User: The target is General secretion pathway protein GspF, from Pseudomonadota.

Target sequence: MLSNNKIVRAHSSDEYIDMIKQALDETFDLRQAIEFDEEFLADARPLVDAIEIALKALYESMKAGNYEFATGDLPYMAEMKKYHESMVPFRYLLKRINETHNKGLELEPS

Starting minibinder: SRRRERRRRLREFMEEIEGFSDEELEEKIAEVAREARELASELSPEYEKPVRALFKMAMSALENGDYGFAAELLFRFKLRIEEVLEEEAERRR

A model of the two together, with the target as the first chain:
Amino acid sequence: MLSNNKIVRAHSSDEYIDMIKQALDETFDLRQAIEFDEEFLADARPLVDAIEIALKALYESMKAGNYEFATGDLPYMAEMKKYHESMVPFRYLLKRINETHNKGLELEPS
Amino acid sequence: SRRRERRRRLREFMEEIEGFSDEELEEKIAEVAREARELASELSPEYEKPVRALFKMAMSALENGDYGFAAELLFRFKLRIEEVLEEEAERRR
């Protein structure tokens, strides 16, 4: 069996930055959900922390102009494996960010 | 306590749906979702985003075909929303 559908990478630095900002917004919302139902969801706090830390670091390095692609999977990729697939509704966006991190921008002829 | 009652109600719900077919779970999911949305409509606006995130999580489970987990999530969220509504009512006293 072949691997899953190809994960769509960002086509420009501007798109990549926007994807990271969107993911940070979603991460904030997920943290609010955890705080709303702490009794049930507090075990997911390490996952949200890992996502936020990685995304903020990416964003800051992109803003500073010293970001390097291809340094291996972002830390939240391993952390996500510890939880139900459904715990992160924006999982595909996080996978797109990680794929772009690993393989660089996707430049298409047109 | 409220916590003990919540856990009892959840246990009873999980026992009720034990052995449900996917079709029965889908019906139960729809029922619980309606109840939870009705309750959520009474919450203060500050809870709009966190509640939306909770429902997105449950819908993600349903989209993945994890019907048992989706049902559990929705029932847990319904109970938590009820609790927050009680807390809001107490603060207005």

All the structures and binding effects discussed here are computed predictions, and none has been measured.

What happens in the first round, with V51→A + R76→N in the binder?

Expert: The model finds binding about as likely as before. On binder helix 3, the shorter A51 gives up valine's contact with target F36. On helix 4, N76 lies against target F40 as the arginine did. Neither original side chain seems essential, and the starting design remains the parent, the best so far, on which the next swaps are made.

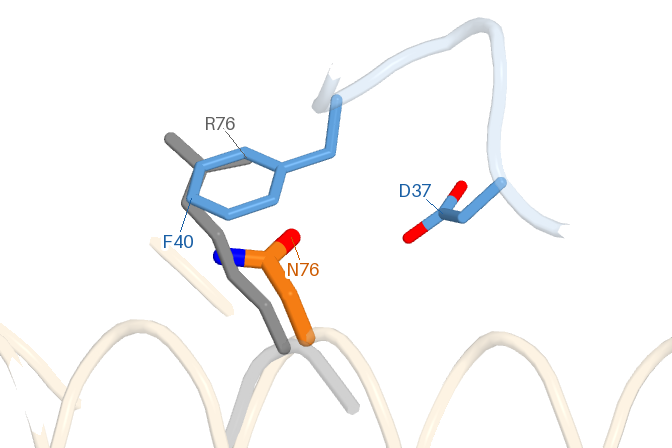
R76→N near target D37 and F40, with the old side chain in gray, the new one in orange and target residues in blue. Here and below, any dashes link polar atoms that lie close in one sampled model; some don't hold up in repeat predictions, and the text doesn't count them.

User: What about A61→S + L73→Y?

Expert: This version is less likely to bind, by the model, and is dropped. Binder position 61 only grazes target S86 either way. The larger Y73 leaves target F40 for L41, while binder M57 shifts from L41 to target P89. That rearrangement may be costly, but the two swaps cannot be separated.

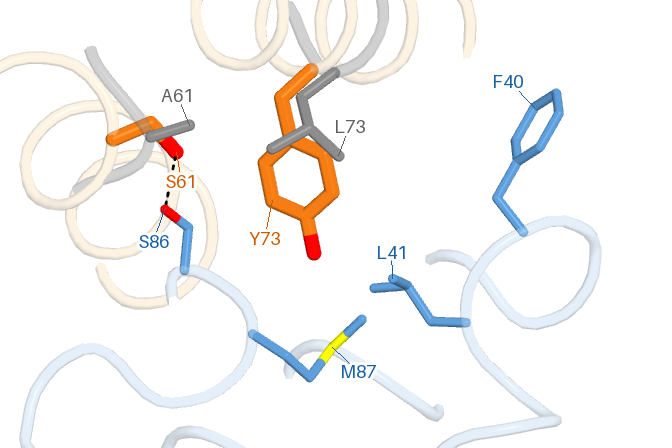
L73→Y and A61→S with target F40, L41, S86 and M87.

User: And R3→M + F69→Y?

Expert: Predicted binding hardly moves, so the parent stays. M3, on helix 1, rests against target E39 as the arginine did. Y69, on helix 4, adds a hydroxyl to the ring and keeps target H84 while losing S86.

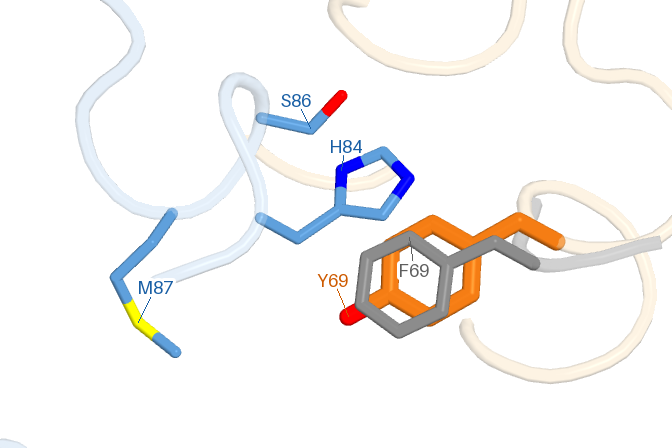
F69→Y beside target H84, S86 and M87.

User: How does M57→F + V84→S fare?

Expert: The model makes binding less likely, and the pair is discarded. F57 keeps methionine's contacts with target L41 and M87 and adds L30 and P89, but touching more need not mean fitting better. Small, polar S84 nearly loses target F36, and binder R6 loses its salt bridge to target D37. Either swap could be responsible.

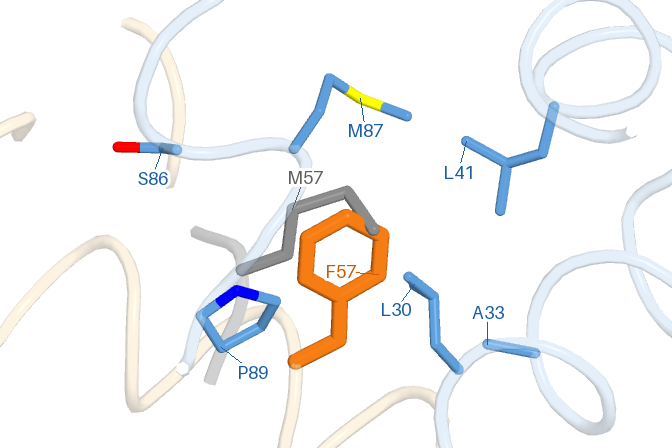
M57→F among target L30, A33, L41, S86, M87 and P89.

User: What does P50→G + L73→M do?

Expert: It makes the design far more likely to bind, by the model, and this becomes the parent. Proline sat against target Q32 and F36, whereas G50 only brushes D29, Q32 and A33. Binder K49 now reaches target F28 and D29, and binder L43 reaches F36. Flexible M73 keeps leucine's contact with target F40.

Removing the proline ring may let the start of helix 3 settle against the target, although neither swap is tested alone. The gain comes despite lost contacts, including the hydrogen bond from binder N64 to target S86.

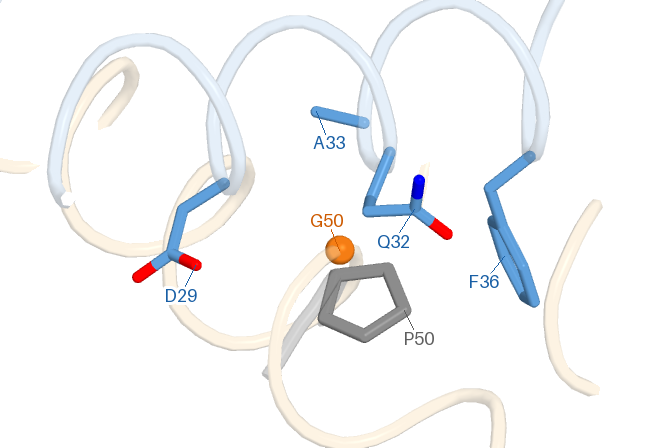
P50→G facing target D29, Q32, A33 and F36.

User: On that parent, what comes of M57→F + N64→A?

Expert: Binding becomes far less likely in the prediction, so neither is kept. F57 trades target L41 for M87 while still touching L30 and P89. A64 cannot make the hydrogen bond that asparagine had formed with target R91, and the new contacts of binder L43 and K49 disappear. Both designs with F57 do worse, suggesting that a rigid ring fits poorly here, though each has a second swap.

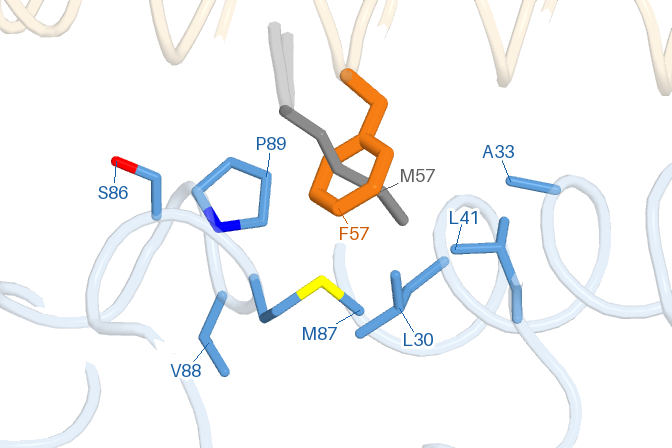
M57→F surrounded by target L30, A33, L41, S86, M87, V88 and P89.

User: What about A53→M + N64→L?

Expert: By the model, this design is more likely to bind, and it takes over as parent. Alanine at 53 touched only target D29. Methionine stretches across E26, D29, L30 and A33 on a target helix and over to P89 and F90 in a loop. At the end of binder helix 3, L64 replaces the hydrogen bond to target R91 with packing against E85, S86 and R91. Both swaps plausibly bury more nonpolar surface, and their shares of the gain are unknown.

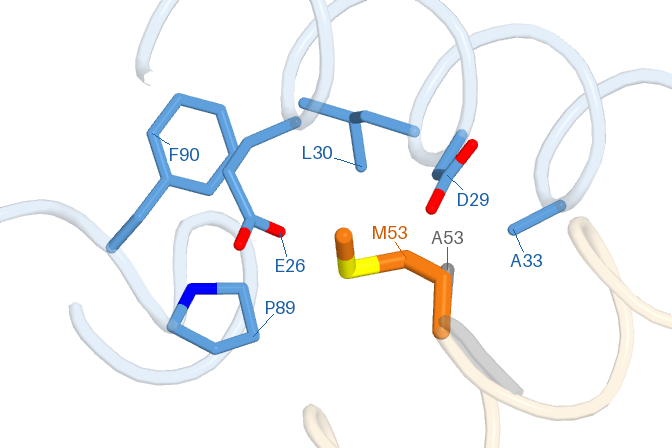
A53→M with target E26, D29, L30, A33, P89 and F90.

User: And F77→L + R80→A?

Expert: The predicted chance of binding is about the same, and the parent stands. L77 loses target F40. A80 still touches target F36 but gives up arginine's hydrogen bond to its backbone and the contact with D37. Binder F69 and M73 also leave F40, while binder L10 moves onto it and R7 pairs with target E39, which may compensate.

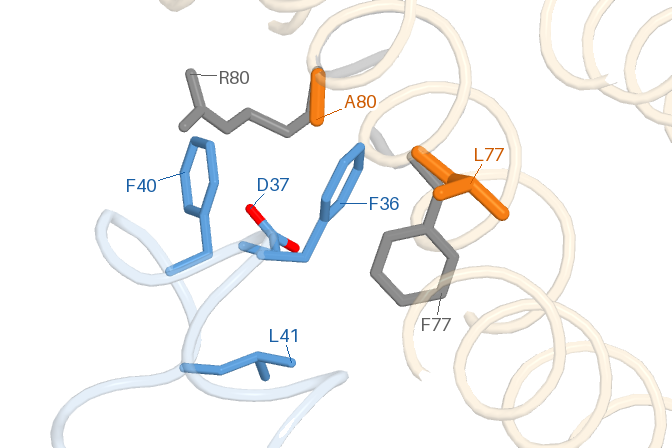
R80→A and F77→L near target F36, D37, F40 and L41.

User: What happens with R6→H + R76→A?

Expert: The model sees no real difference, so they are not adopted. H6 loses the salt bridge to target E39, but neighboring binder R7 forms one. A76 still touches target F40, as asparagine did earlier, so a long, charged side chain appears unnecessary there.

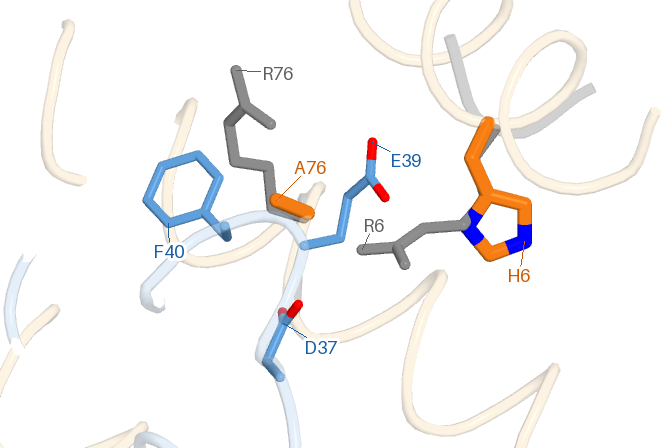
R76→A and R6→H with target D37, E39 and F40.

User: How about M57→Q + M73→Y?

Expert: Binding is predicted to be about as likely, leaving the parent in place. Q57 loses target L41, keeps P89, and both packs against M87 and hydrogen-bonds to its backbone. Glutamine is unbranched and flexible like methionine, which may be why it is tolerated. Y73 leaves target F40 and only skims L41, so tyrosine here does not always bring a penalty.

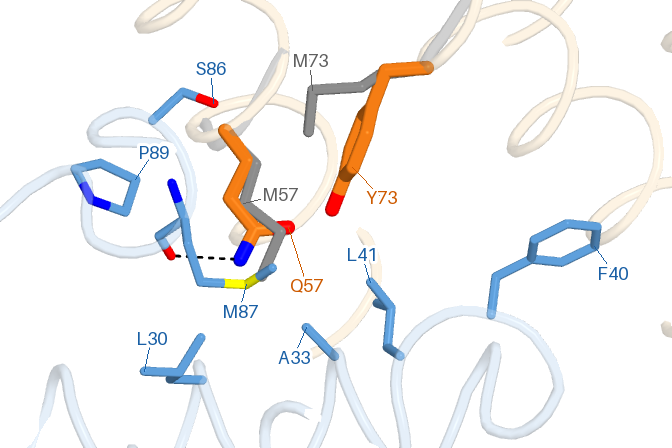
M57→Q and M73→Y with target L30, A33, F40, L41, S86, M87 and P89.

User: What is the result of L64→N + R80→H?

Expert: The design is less likely to bind, by the model, and is set aside. N64 regains its hydrogen bond to target R91 but loses leucine's packing on E85, S86 and R91. H80 preserves arginine's contacts with target F36 and D37, including the backbone hydrogen bond. That points toward the loss of leucine as the cost, without proving it.

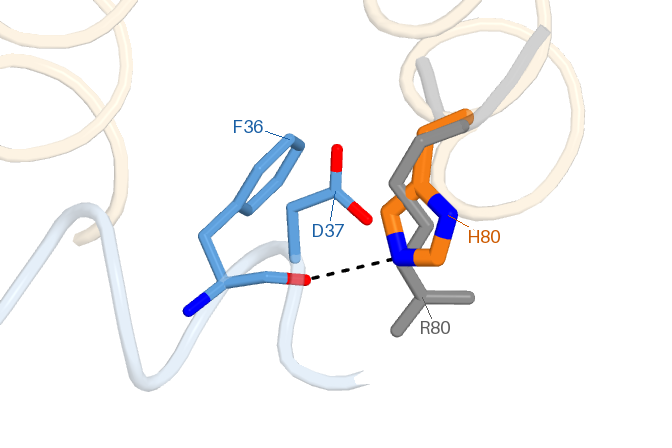
R80→H beside target F36 and D37.

User: And F77→Y + V84→K?

Expert: These leave the predicted likelihood of binding level, and the parent is retained. Y77 moves from target F40 to D37, and binder F69 and M73 lose F40 too. K84 packs on target F36 as valine did, presumably through the hydrocarbon part of its side chain.

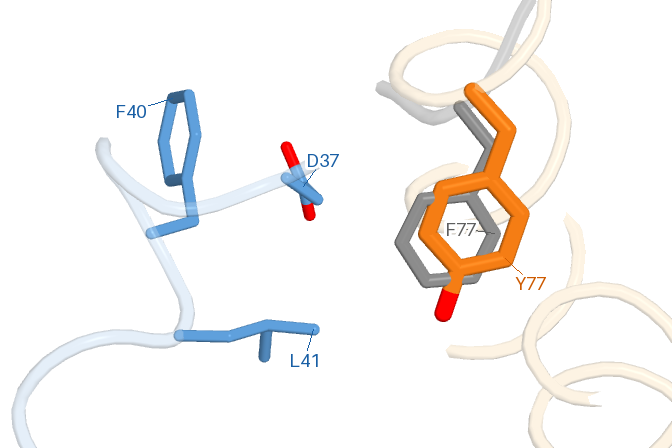
F77→Y near target D37, F40 and L41.

User: What does M53→N + M57→I give?

Expert: A design far less likely to bind, according to the model, so it goes no further. Short, polar N53 keeps only target D29, losing E26, L30, A33, P89 and F90. Branched I57 exchanges target L41 for L30 and M87 while keeping P89. Losing methionine's reach from helix to loop is a plausible cause, though isoleucine's stiffer shape may contribute.

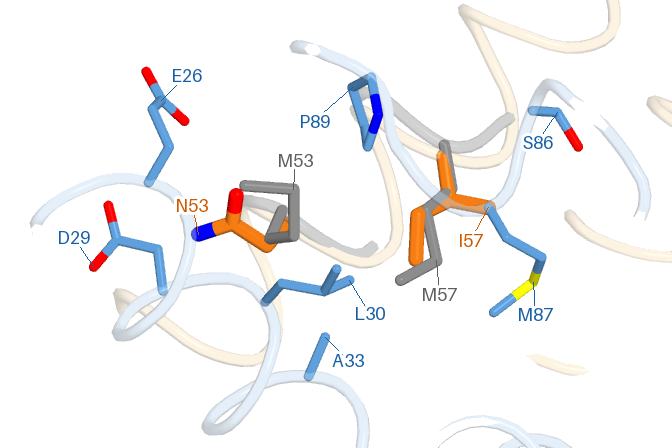
M57→I and M53→N with target E26, D29, L30, A33, S86, M87 and P89.

User: What about K49→R + G50→A?

Expert: The model rates binding about equally likely, and the parent holds. R49 keeps the packing on target F28 and D29 and adds salt bridges to D25 and D29, with no net benefit for the pair. A50 touches target Q32 and F36, as proline once did. If position 50 drove the earlier gain, being rid of proline may matter more than having glycine.

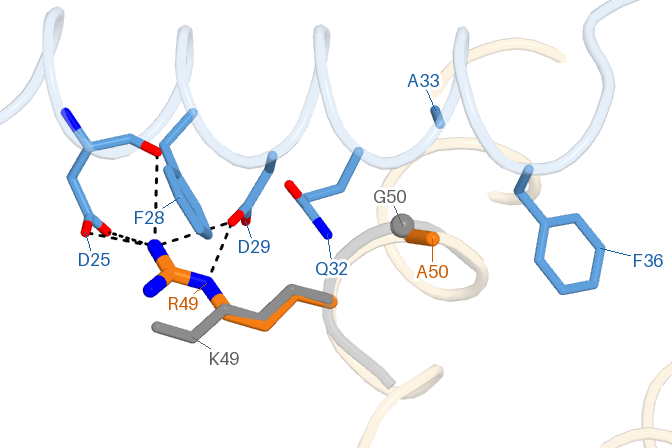
K49→R and G50→A facing target D25, F28, D29, Q32, A33 and F36.

User: How does L43→K + Y47→F turn out?

Expert: Binding is less likely in the model, so both are left behind. In the binder loop before helix 3, K43 loses leucine's contact with target F36, while F47 stays on that ring as tyrosine did. Binder K49 also comes off target F28 and D29. A charge at 43 may unsettle this corner of the interface.

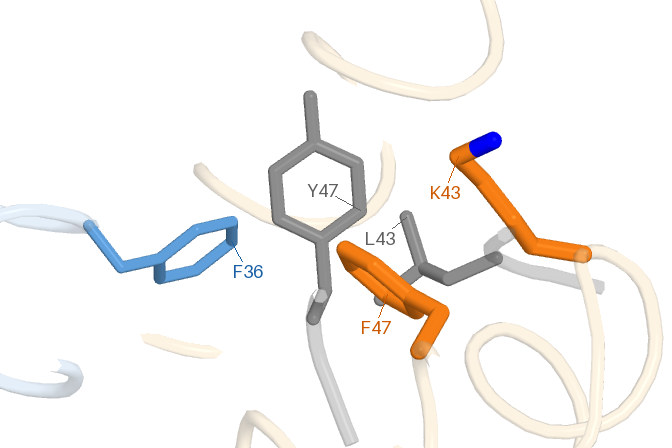
Y47→F and L43→K around target F36.

User: And Y47→F + F69→Y?

Expert: There is no appreciable change in predicted binding, and the parent continues. F47 again packs on target F36, and Y69 keeps target H84 while losing F40. Since F47 is tolerated here, K43 is the likelier source of the previous round's decline.

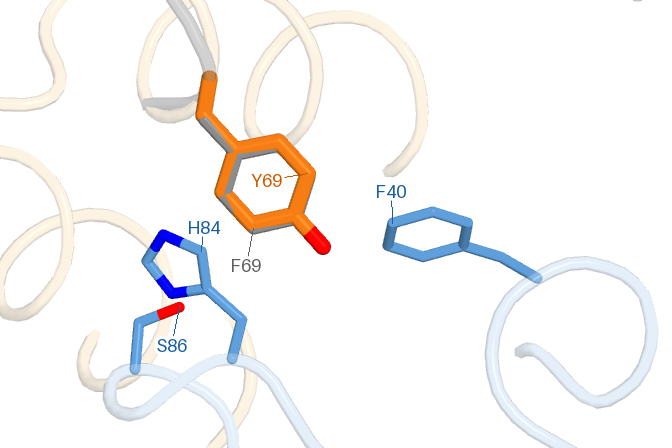
F69→Y with target F40, H84 and S86.

User: What happens with F69→T + R80→K?

Expert: By the model, this is about as likely to bind as the parent, which stays. Small T69 loses target F40 and only grazes H84 and S86. K80 touches target F36 without the backbone hydrogen bond or the D37 contact. Binder L43 leaves F36, and M73 and F77 leave F40, but binder L10 and R7 pick up F40 and E39 respectively, perhaps offsetting the losses.

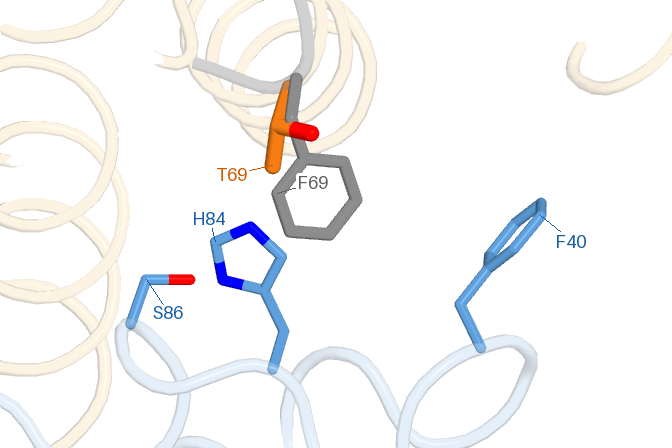
F69→T near target F40, H84 and S86.

User: What about R6→K + V84→K?

Expert: The modelled odds of binding hold steady, so the parent is unchanged. K6 keeps the positive charge and the salt bridge to target E39, and K84 again takes over valine's contact with target F36.

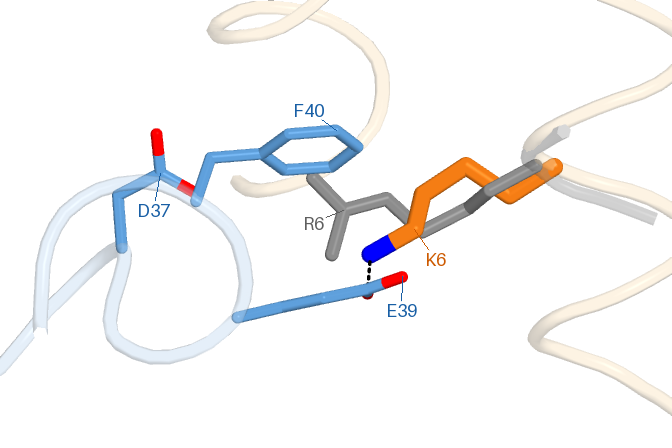
R6→K beside target D37, E39 and F40.

User: And K49→S + L54→V?

Expert: Binding comes out neither more nor less likely in the model, and the swaps are not kept. S49 touches target Q32 in place of F28 and D29. The shorter V54 keeps target A33 but loses F36, as binder L43 also does. These particular contacts therefore seem dispensable.

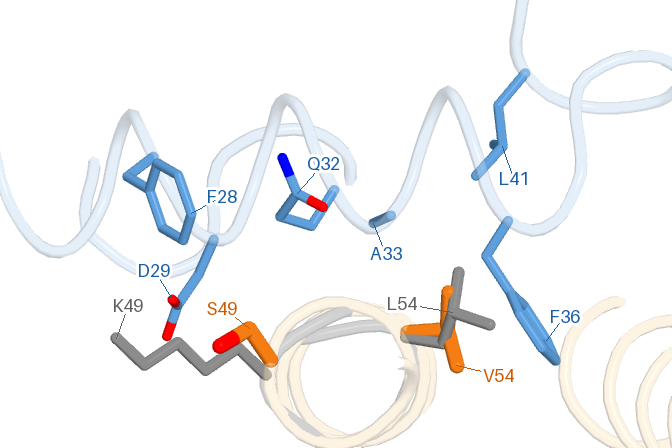
L54→V and K49→S with target F28, D29, Q32, A33, F36 and L41.

User: Which design is best overall?

Expert: The parent carrying P50→G + A53→M + N64→L + L73→M. The model finds it far more likely to bind than the start and is confident in its interface.

Final sequence: SRRRERRRRLREFMEEIEGFSDEELEEKIAEVAREARELASELSPEYEKGVRMLFKMAMSALELGDYGFAAEMLFRFKLRIEEVLEEEAERRR

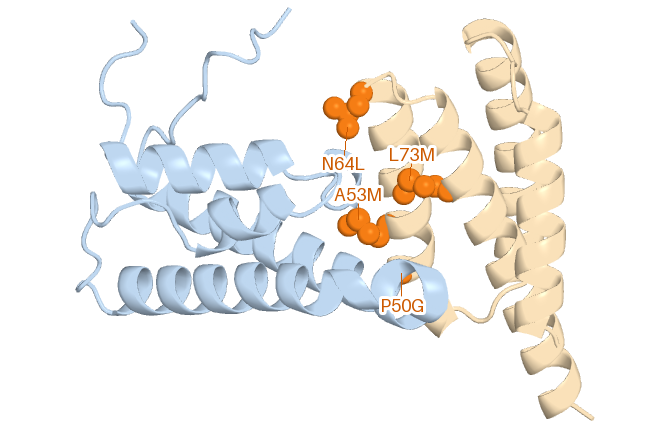
The whole final complex, with the target in pale blue, the binder in pale orange and side chains that differ from the start as orange spheres.

User: What does this target want from a binder?

Expert: The predictions favor nonpolar packing along binder helix 3, though the paired swaps make each assignment an inference. Position 53 does best with a long, flexible methionine spanning from target L30 and A33 to P89 and F90. Leucine suits 64, against target E85, S86 and R91. Position 50 favors a small glycine or alanine, and 57 an unbranched methionine or glutamine beside target P89.

Target F36 is enclosed by binder L43, Y47, V51, L54, R80, I81 and V84, and target F40 by binder F69, M73, R76 and F77. Many of these positions tolerate change, but the predictions support keeping leucine at 43 and methionine at 73. Positive side chains on helix 1 pair with target E39 and seem able to stand in for one another.

The choices to avoid, judging by the predictions, are proline at 50, a short polar residue at 53, a ring or branched side chain at 57, alanine or asparagine at 64, and lysine at 43. Extra salt bridges at the edge bring no clear predicted gain, and the model favors a close fit of helix 3 against the target's helix and loop.